The starting design is a 65-residue minibinder that lays two helices against a thioesterase domain-containing protein from Bacteroidota.

Target: MKELKASKTFAIRFSEVDSMNVVWHGSYPLYFEDAREAFGKEYGLEYMGFFDHGYFAPLVDLSFHYKKPIKYGMTPRIDIIYRPTEAAKIVFDYEIHDAEDDSLIATGHSVQVFMDLNYQLVWDNPPFYQQWKERWEQVDKK

Starting design: SEEQAERIRRLAEAFEAMLRRNGAEVRLENGRYYLDFADDLSEETREILRGIFEQLVEFRRELNQ

Folding the sequences together gives this model.
Amino acid sequence: MKELKASKTFAIRFSEVDSMNVVWHGSYPLYFEDAREAFGKEYGLEYMGFFDHGYFAPLVDLSFHYKKPIKYGMTPRIDIIYRPTEAAKIVFDYEIHDAEDDSLIATGHSVQVFMDLNYQLVWDNPPFYQQWKERWEQVDKK
Amino acid sequence: SEEQAERIRRLAEAFEAMLRRNGAEVRLENGRYYLDFADDLSEETREILRGIFEQLVEFRRELNQ
């Protein structure tokens, strides 16, 4: 399977830093959320599309590890990488790099599952997601 | 903010409903949250519901700040 990756460079707002000019760690989930949005737009896997197909996709796992702080004035880039799975789950890995020297700032991981609109857990891949998986898997199956 | 608090409140309600619909109940005792499973749930289901529960507890912690 081709590696599905999206990237986004983002600017640090002064309101996001503490008195030591370091980004408050509570901002990281927002950066990861922005990365998921960028990925969805690029590859056709957007949250509003889930609801339109009759599904919610709640997060059931979200973790991150900080290697070094992000400071005001840096130009960080977040990379989001889709991790293929046969299960009815959406799995992403994340890396935040300094765009200037490509040094690793942080890593992350997330897992989403599917629920129907009655909040029942869905075990089989939703048809739209199975079709999406198949569209991107064709490159490496042959 | 008041808008963020309302959004988090709605998420917490949704996640609690997701737990109930899939055979789990949230119980508050002595200031601590517990997750009780119905009988016959697979370990895979319980793992997923624990993940939802952990997110729910985080939402409620944020509302109490």

Every structure and effect on binding here is a computed best guess, and nothing is measured.

On binder helix 1, F15, A17 and M18 cover a patch formed by target P58, M115 and Y119, while R21 and N22 hydrogen-bond to the target loop running from N118 to L121. On helix 2, E44, T45 and I48 gather around target W123, and I52 rests on target V60.

The first design carries M18->V and G51->I. M18 lies against target P58, M115 and Y119, and G51 grazes target V60. Predicted effect of the pair on the target: probable impairment, and a large one. No reliable pose emerges, so there are no contacts to read. Shortening one side chain and enlarging the other may spoil the fit of both helices.

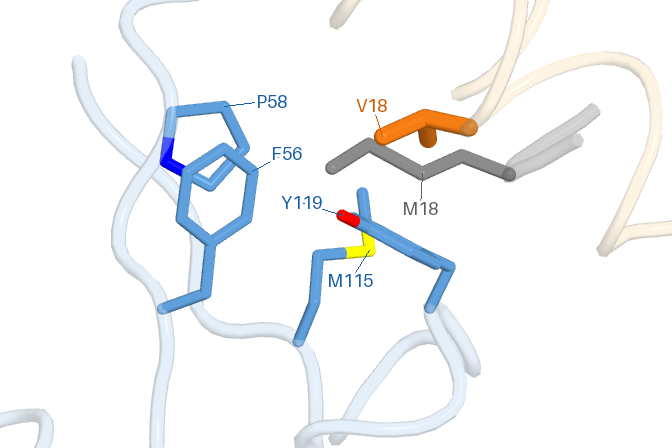
M18->V beside target F56, P58, M115 and Y119, with the old side chain gray, the new one orange and target residues blue. In every panel, a dashed line is a polar contact in that particular model; the text goes by what most predictions agree on, which may be fewer bonds.

Next come F15->Y and R21->V. F15 rests on target P58, while R21 touches target Y119 and hydrogen-bonds with N118 and Q120. Probably, these mutations leave the modelled binder holding the target more tightly. Y15 keeps the proline contact and adds a hydrogen bond to the backbone of target L59, which binder Q55 now touches too. V21 loses the hydrogen bonds but stays against target Y119 and Q120. The new hydroxyl is a plausible cause, though the valine may contribute. Both mutations carry forward.

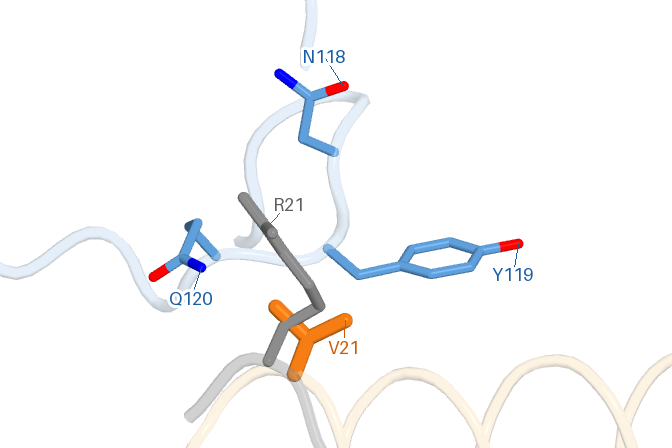
R21->V beside target N118, Y119 and Q120.

Q4->R and E58->F follow. Q4 brushes target L30, and E58 has no lasting contact. The variant shows better predicted binding. R4 only skims target G26 and L30, while F58 settles on target P29. An aromatic face suits a proline ring and may explain the gain, although both changes also make the binder more positive. This becomes the best design so far.

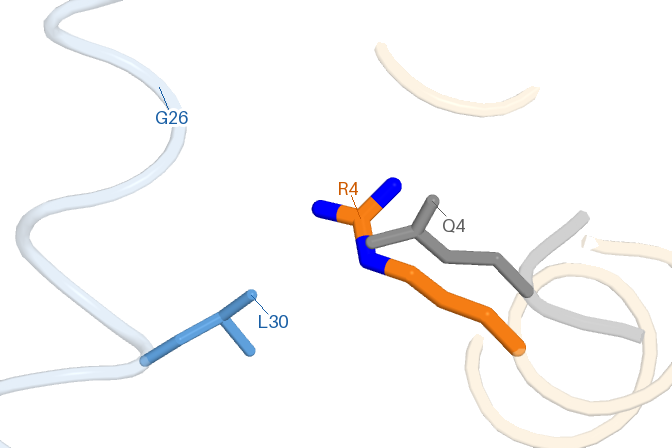
Q4->R near target G26 and L30.

The next design adds R7->Q and I48->N. In the best design so far, R7 forms a salt bridge with target E33, and I48 nestles among target V113, L121 and W123. Predicted binding after these mutations deteriorates. Q7 hardly reaches E33, N48 loses V113, and binder M18 slips off target F56. Losing a charge pair and putting an amide in a greasy patch could each be costly. Neither is kept.

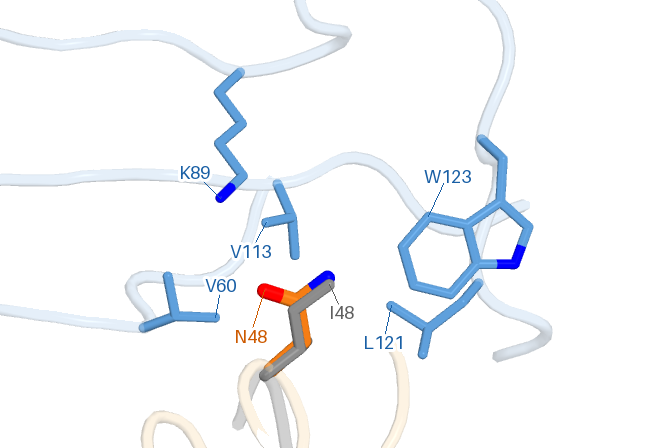
I48->N among target V113, L121 and W123.

M18->L is paired with I52->L. M18 currently spans target F56, P58, M115 and Y119, and I52 touches target V60. The variant's modelled engagement with the target likely fades sharply. L18 misses F56, binder V21 loses target Q120, and L52 adds target P58. Branched leucine may lack methionine's reach and flexibility, but this design cannot separate the two mutations.

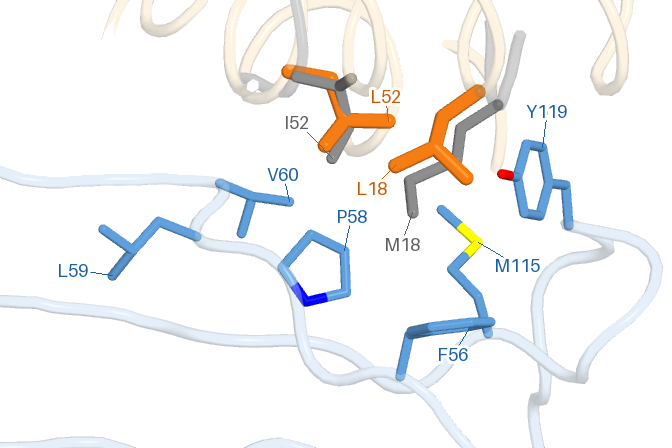
M18->L and I52->L with target F56, P58, V60, M115 and Y119.

Another design combines I52->L with A17->K, where the old residues touch target V60 and Y119 respectively. Predicted effect on the target: probable wash. K17 stays on Y119, and L52 again touches both P58 and V60. Leucine thus seems tolerated at 52, which points to M18->L as the likelier cause of the previous loss. The best design so far stands.

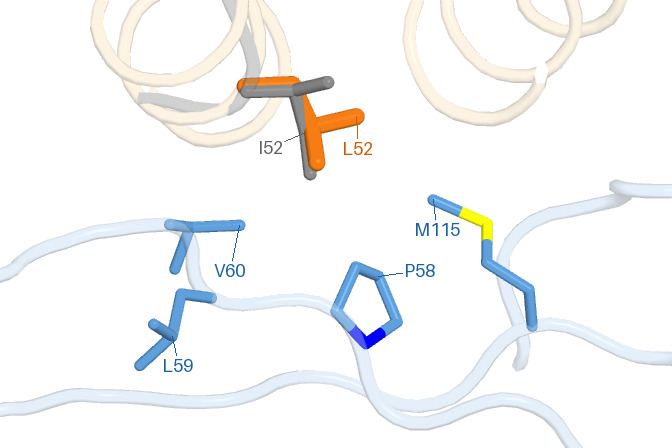
I52->L near target P58, L59, V60 and M115.

A14->P and E44->H alter an alanine that grazes target Y119 and a glutamate lying on target W123. Probably, they leave the modelled binder gripping far less tightly. P14 and H44 meet those same partners, and helix 1 even gains contacts, including a salt bridge from binder R7 to target D34. The contacts do not explain the drop, though a mid-helix proline breaks backbone hydrogen bonding and may strain the binder.

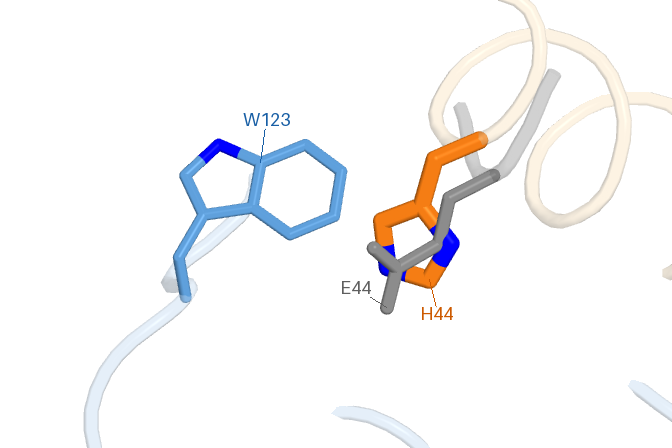
E44->H beside target W123.

R7->K and G51->V change the partner of target E33 and the glycine that skims target L59 and V60. The variant shows much poorer predicted binding. K7 holds no stable contact, and V51 presses on V60. Binder E44 gains a salt bridge to target K89, but binder Y15 loses target P58 and L59, and M18 loses target F56. Bulk at 51 may shift the helices, and lysine may be a poor substitute for arginine's longer, forked end.

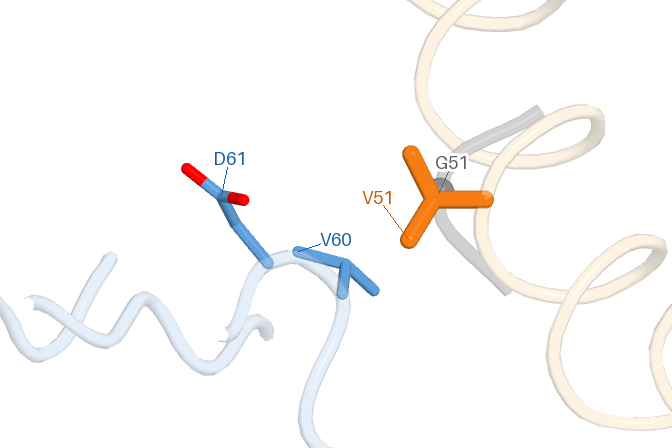
G51->V beside target V60 and D61.

A17->E and G51->D put acids at a position on target Y119 and one near target L59 and V60. Computed binding after the pair deteriorates greatly. E17 keeps Y119, D51 meets V60, and binder Q55 leaves L59. A carboxylate against valine is probably costly to strip of water, and there may be little room for any side chain at 51.

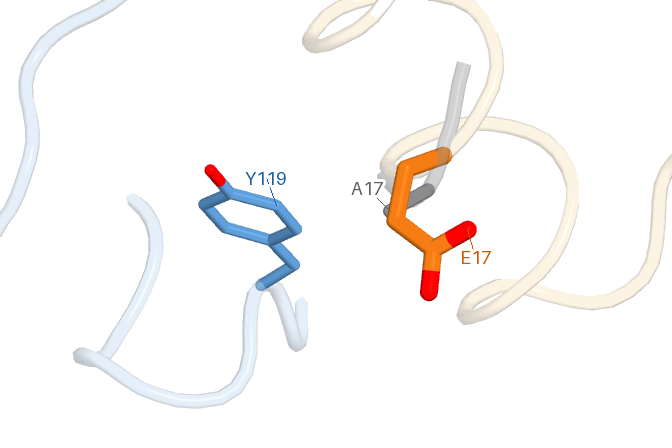
A17->E beside target Y119.

R7->Y comes with the reversion Y15->F. R7 pairs with target E33, and Y15 contacts target P58 and the L59 backbone. Predicted engagement likely fades steeply. Y7 trades the salt bridge for a hydrogen bond, and F15 keeps P58 but cannot bond to the backbone. Two polar anchors weaken together, so their shares of the loss are unknown.

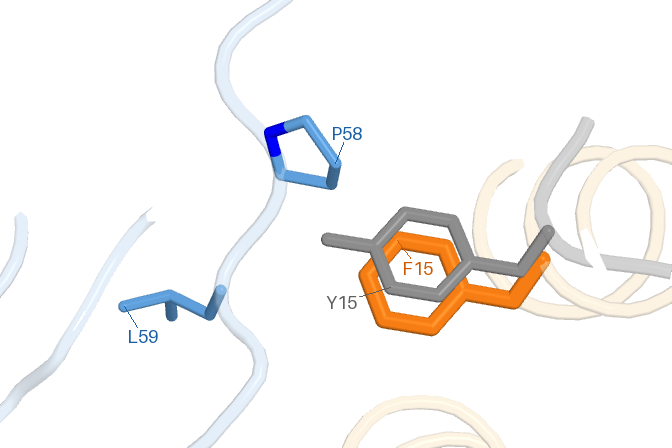
Y15->F beside target P58 and L59.

Next are R4->Y and V21->T. R4 lightly touches target G26 and L30, and V21 lies on target Y119 and Q120. Expected effect on the target: probable wash. Y4 rests on L30, and T21, shaped much like valine, keeps both partners. These positions appear to allow some variety, but neither mutation is kept.

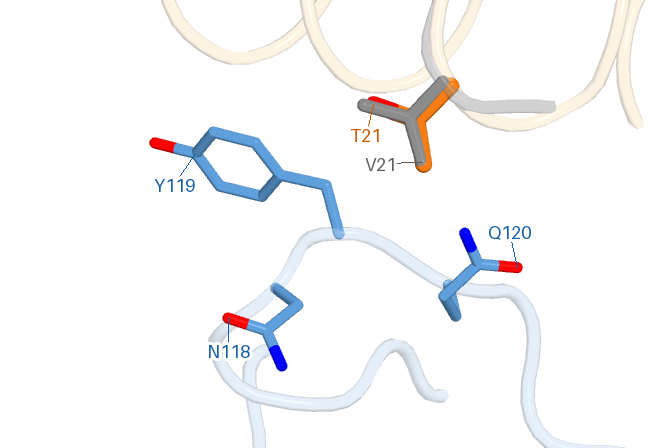
V21->T beside target N118, Y119 and Q120.

R4->F and I48->K replace the arginine near target L30 and the isoleucine on target V113, L121 and W123. Probably, they leave the modelled binder attached far less tightly. F4 reaches target W24 and L30, and K48 retains the isoleucine's neighbors, while binder M18 loses target F56. Similar contacts can hide different chemistry: a charge in this nonpolar patch is the likely penalty.

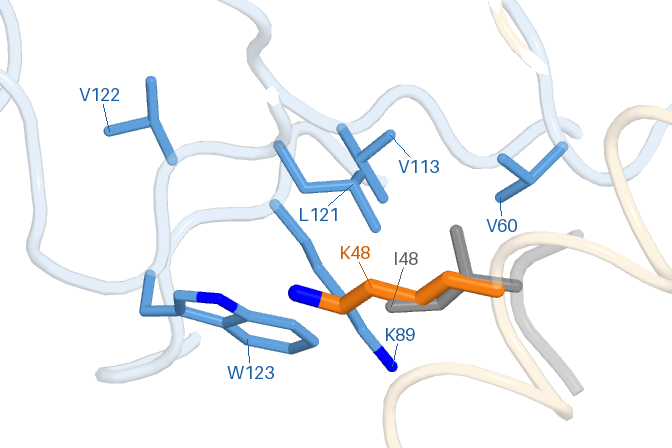
I48->K among target V113, L121 and W123.

M18->L is now paired with E44->M. M18 sits among target F56, P58, M115 and Y119, and E44 on target W123. The variant shows far poorer computed binding. It cannot be placed on the target with confidence. A second large loss with L18 adds to the suspicion that methionine matters, though M44 may share the blame.

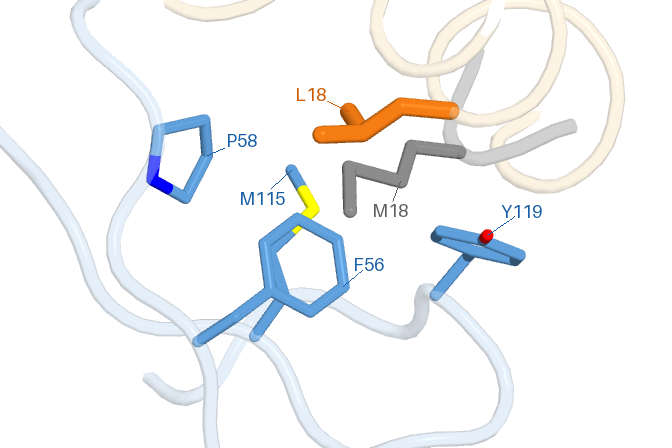
M18->L beside target F56, P58, M115 and Y119.

R7->L and I48->W change the residue bridging to target E33 and the one on target V113, L121 and W123. Predicted binding after these mutations deteriorates severely, and no dependable pose results. Leucine cannot form a salt bridge, and tryptophan, though hydrophobic, may be too large for the isoleucine's place.

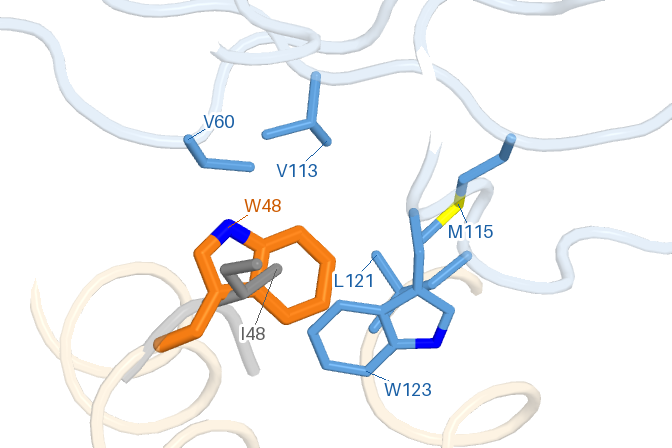
I48->W among target V113, L121 and W123.

M18->S and G51->E revisit the methionine between target F56, P58, M115 and Y119 and the glycine beside target L59 and V60. Modelled engagement likely fades by a wide margin. The binder's placement is uncertain. Serine presumably leaves a nonpolar hollow empty, while glutamate brings bulk and charge to a close approach.

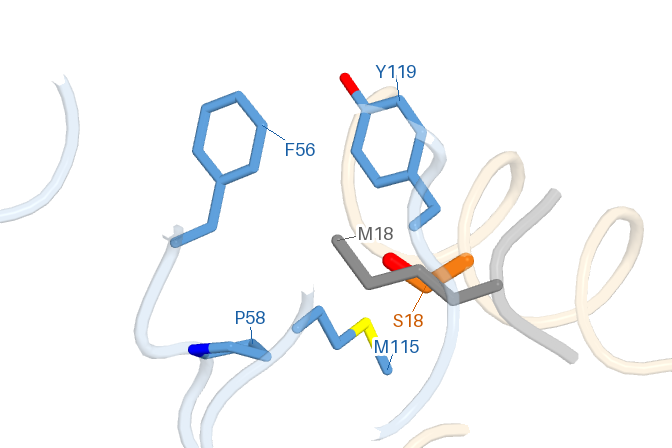
M18->S beside target F56, P58, M115 and Y119.

M18->I changes that same methionine, and V21->Q changes the valine on target Y119 and Q120. Probably, the pair leaves the binder much more loosely bound in the prediction. I18 misses target F56, as leucine does, and binder I48 loses target V113. Q21 keeps Y119 and hydrogen-bonds through its backbone to Q120. New salt bridges from binder R4 and R7 to target E16 and D34 apparently cannot offset the poorer packing.

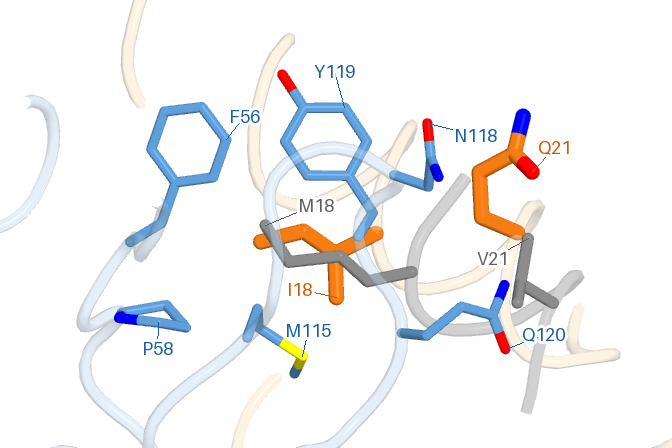
M18->I and V21->Q with target F56, P58, M115, Y119 and Q120.

R4->L and Y15->M replace a residue skimming target G26 and L30 and one engaging target P58 and L59. The variant shows much poorer predicted binding. L4 lies on L30, but M15 finds no steady partner. Binder M18 and Q55 lose target F56 and L59, while binder F59 and E62 gain target P29 and G26. The binder may be tilting without its tyrosine anchor.

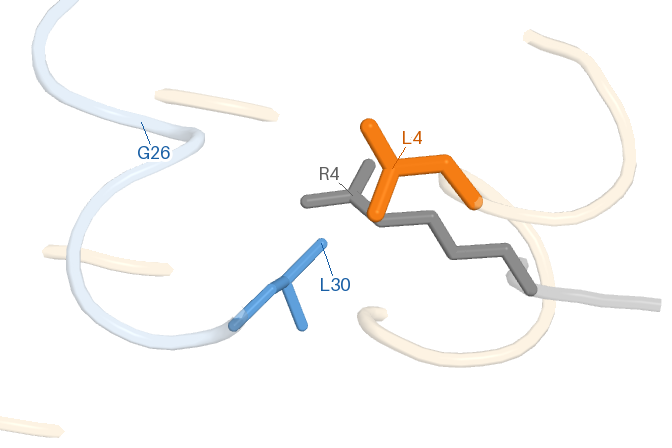
R4->L near target G26 and L30.

R7->Y is combined with N22->I. R7 pairs with target E33, and N22 hydrogen-bonds to the backbone of target Y119 and L121. Computed binding after these mutations deteriorates heavily, with no trustworthy pose. Isoleucine's side chain cannot replace those hydrogen bonds, and tyrosine lacks arginine's charge, so either could be responsible.

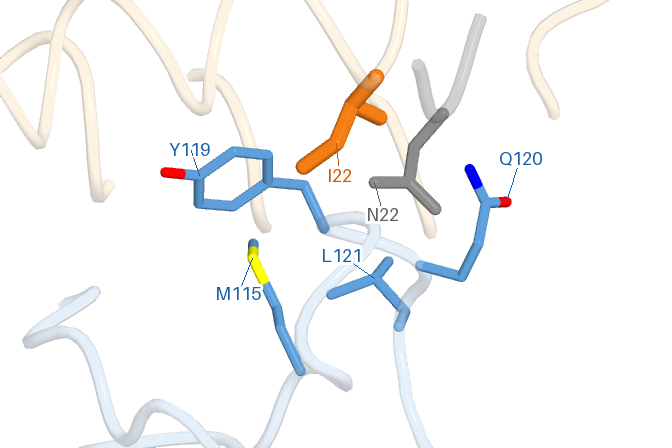
N22->I beside target M115, Y119, Q120 and L121.

The best design overall carries Q4->R, F15->Y, R21->V and E58->F. It is predicted to bind far better than the start, with a confidently modelled interface.

Final design: SEERAERIRRLAEAYEAMLRVNGAEVRLENGRYYLDFADDLSEETREILRGIFEQLVFFRRELNQ

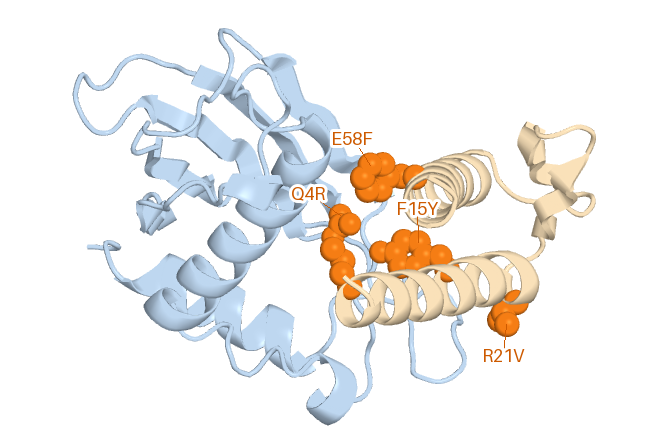
The final complex, with the target pale blue, the binder pale orange and side chains that differ from the start as orange spheres.

The predictions favor a snug nonpolar center held by a few polar anchors, although paired mutations leave each assignment an inference. The center wants flexible methionine at binder position 18 for target F56, P58, M115 and Y119, and isoleucine at 48 for target V113, L121 and W123. Near target V60, it favors glycine at 51 and isoleucine or leucine at 52. The anchors are binder Y15 to the backbone of target L59, N22 to the backbone of target Y119 and L121, and R7 to target E33. Binder F58 on target P29 extends the interface, while positions 4, 17 and 21 seem more forgiving. The predictions argue against shorter or branched residues at 18, polar or oversized ones at 48, added bulk at 51, proline within helix 1, and replacing any of the anchors.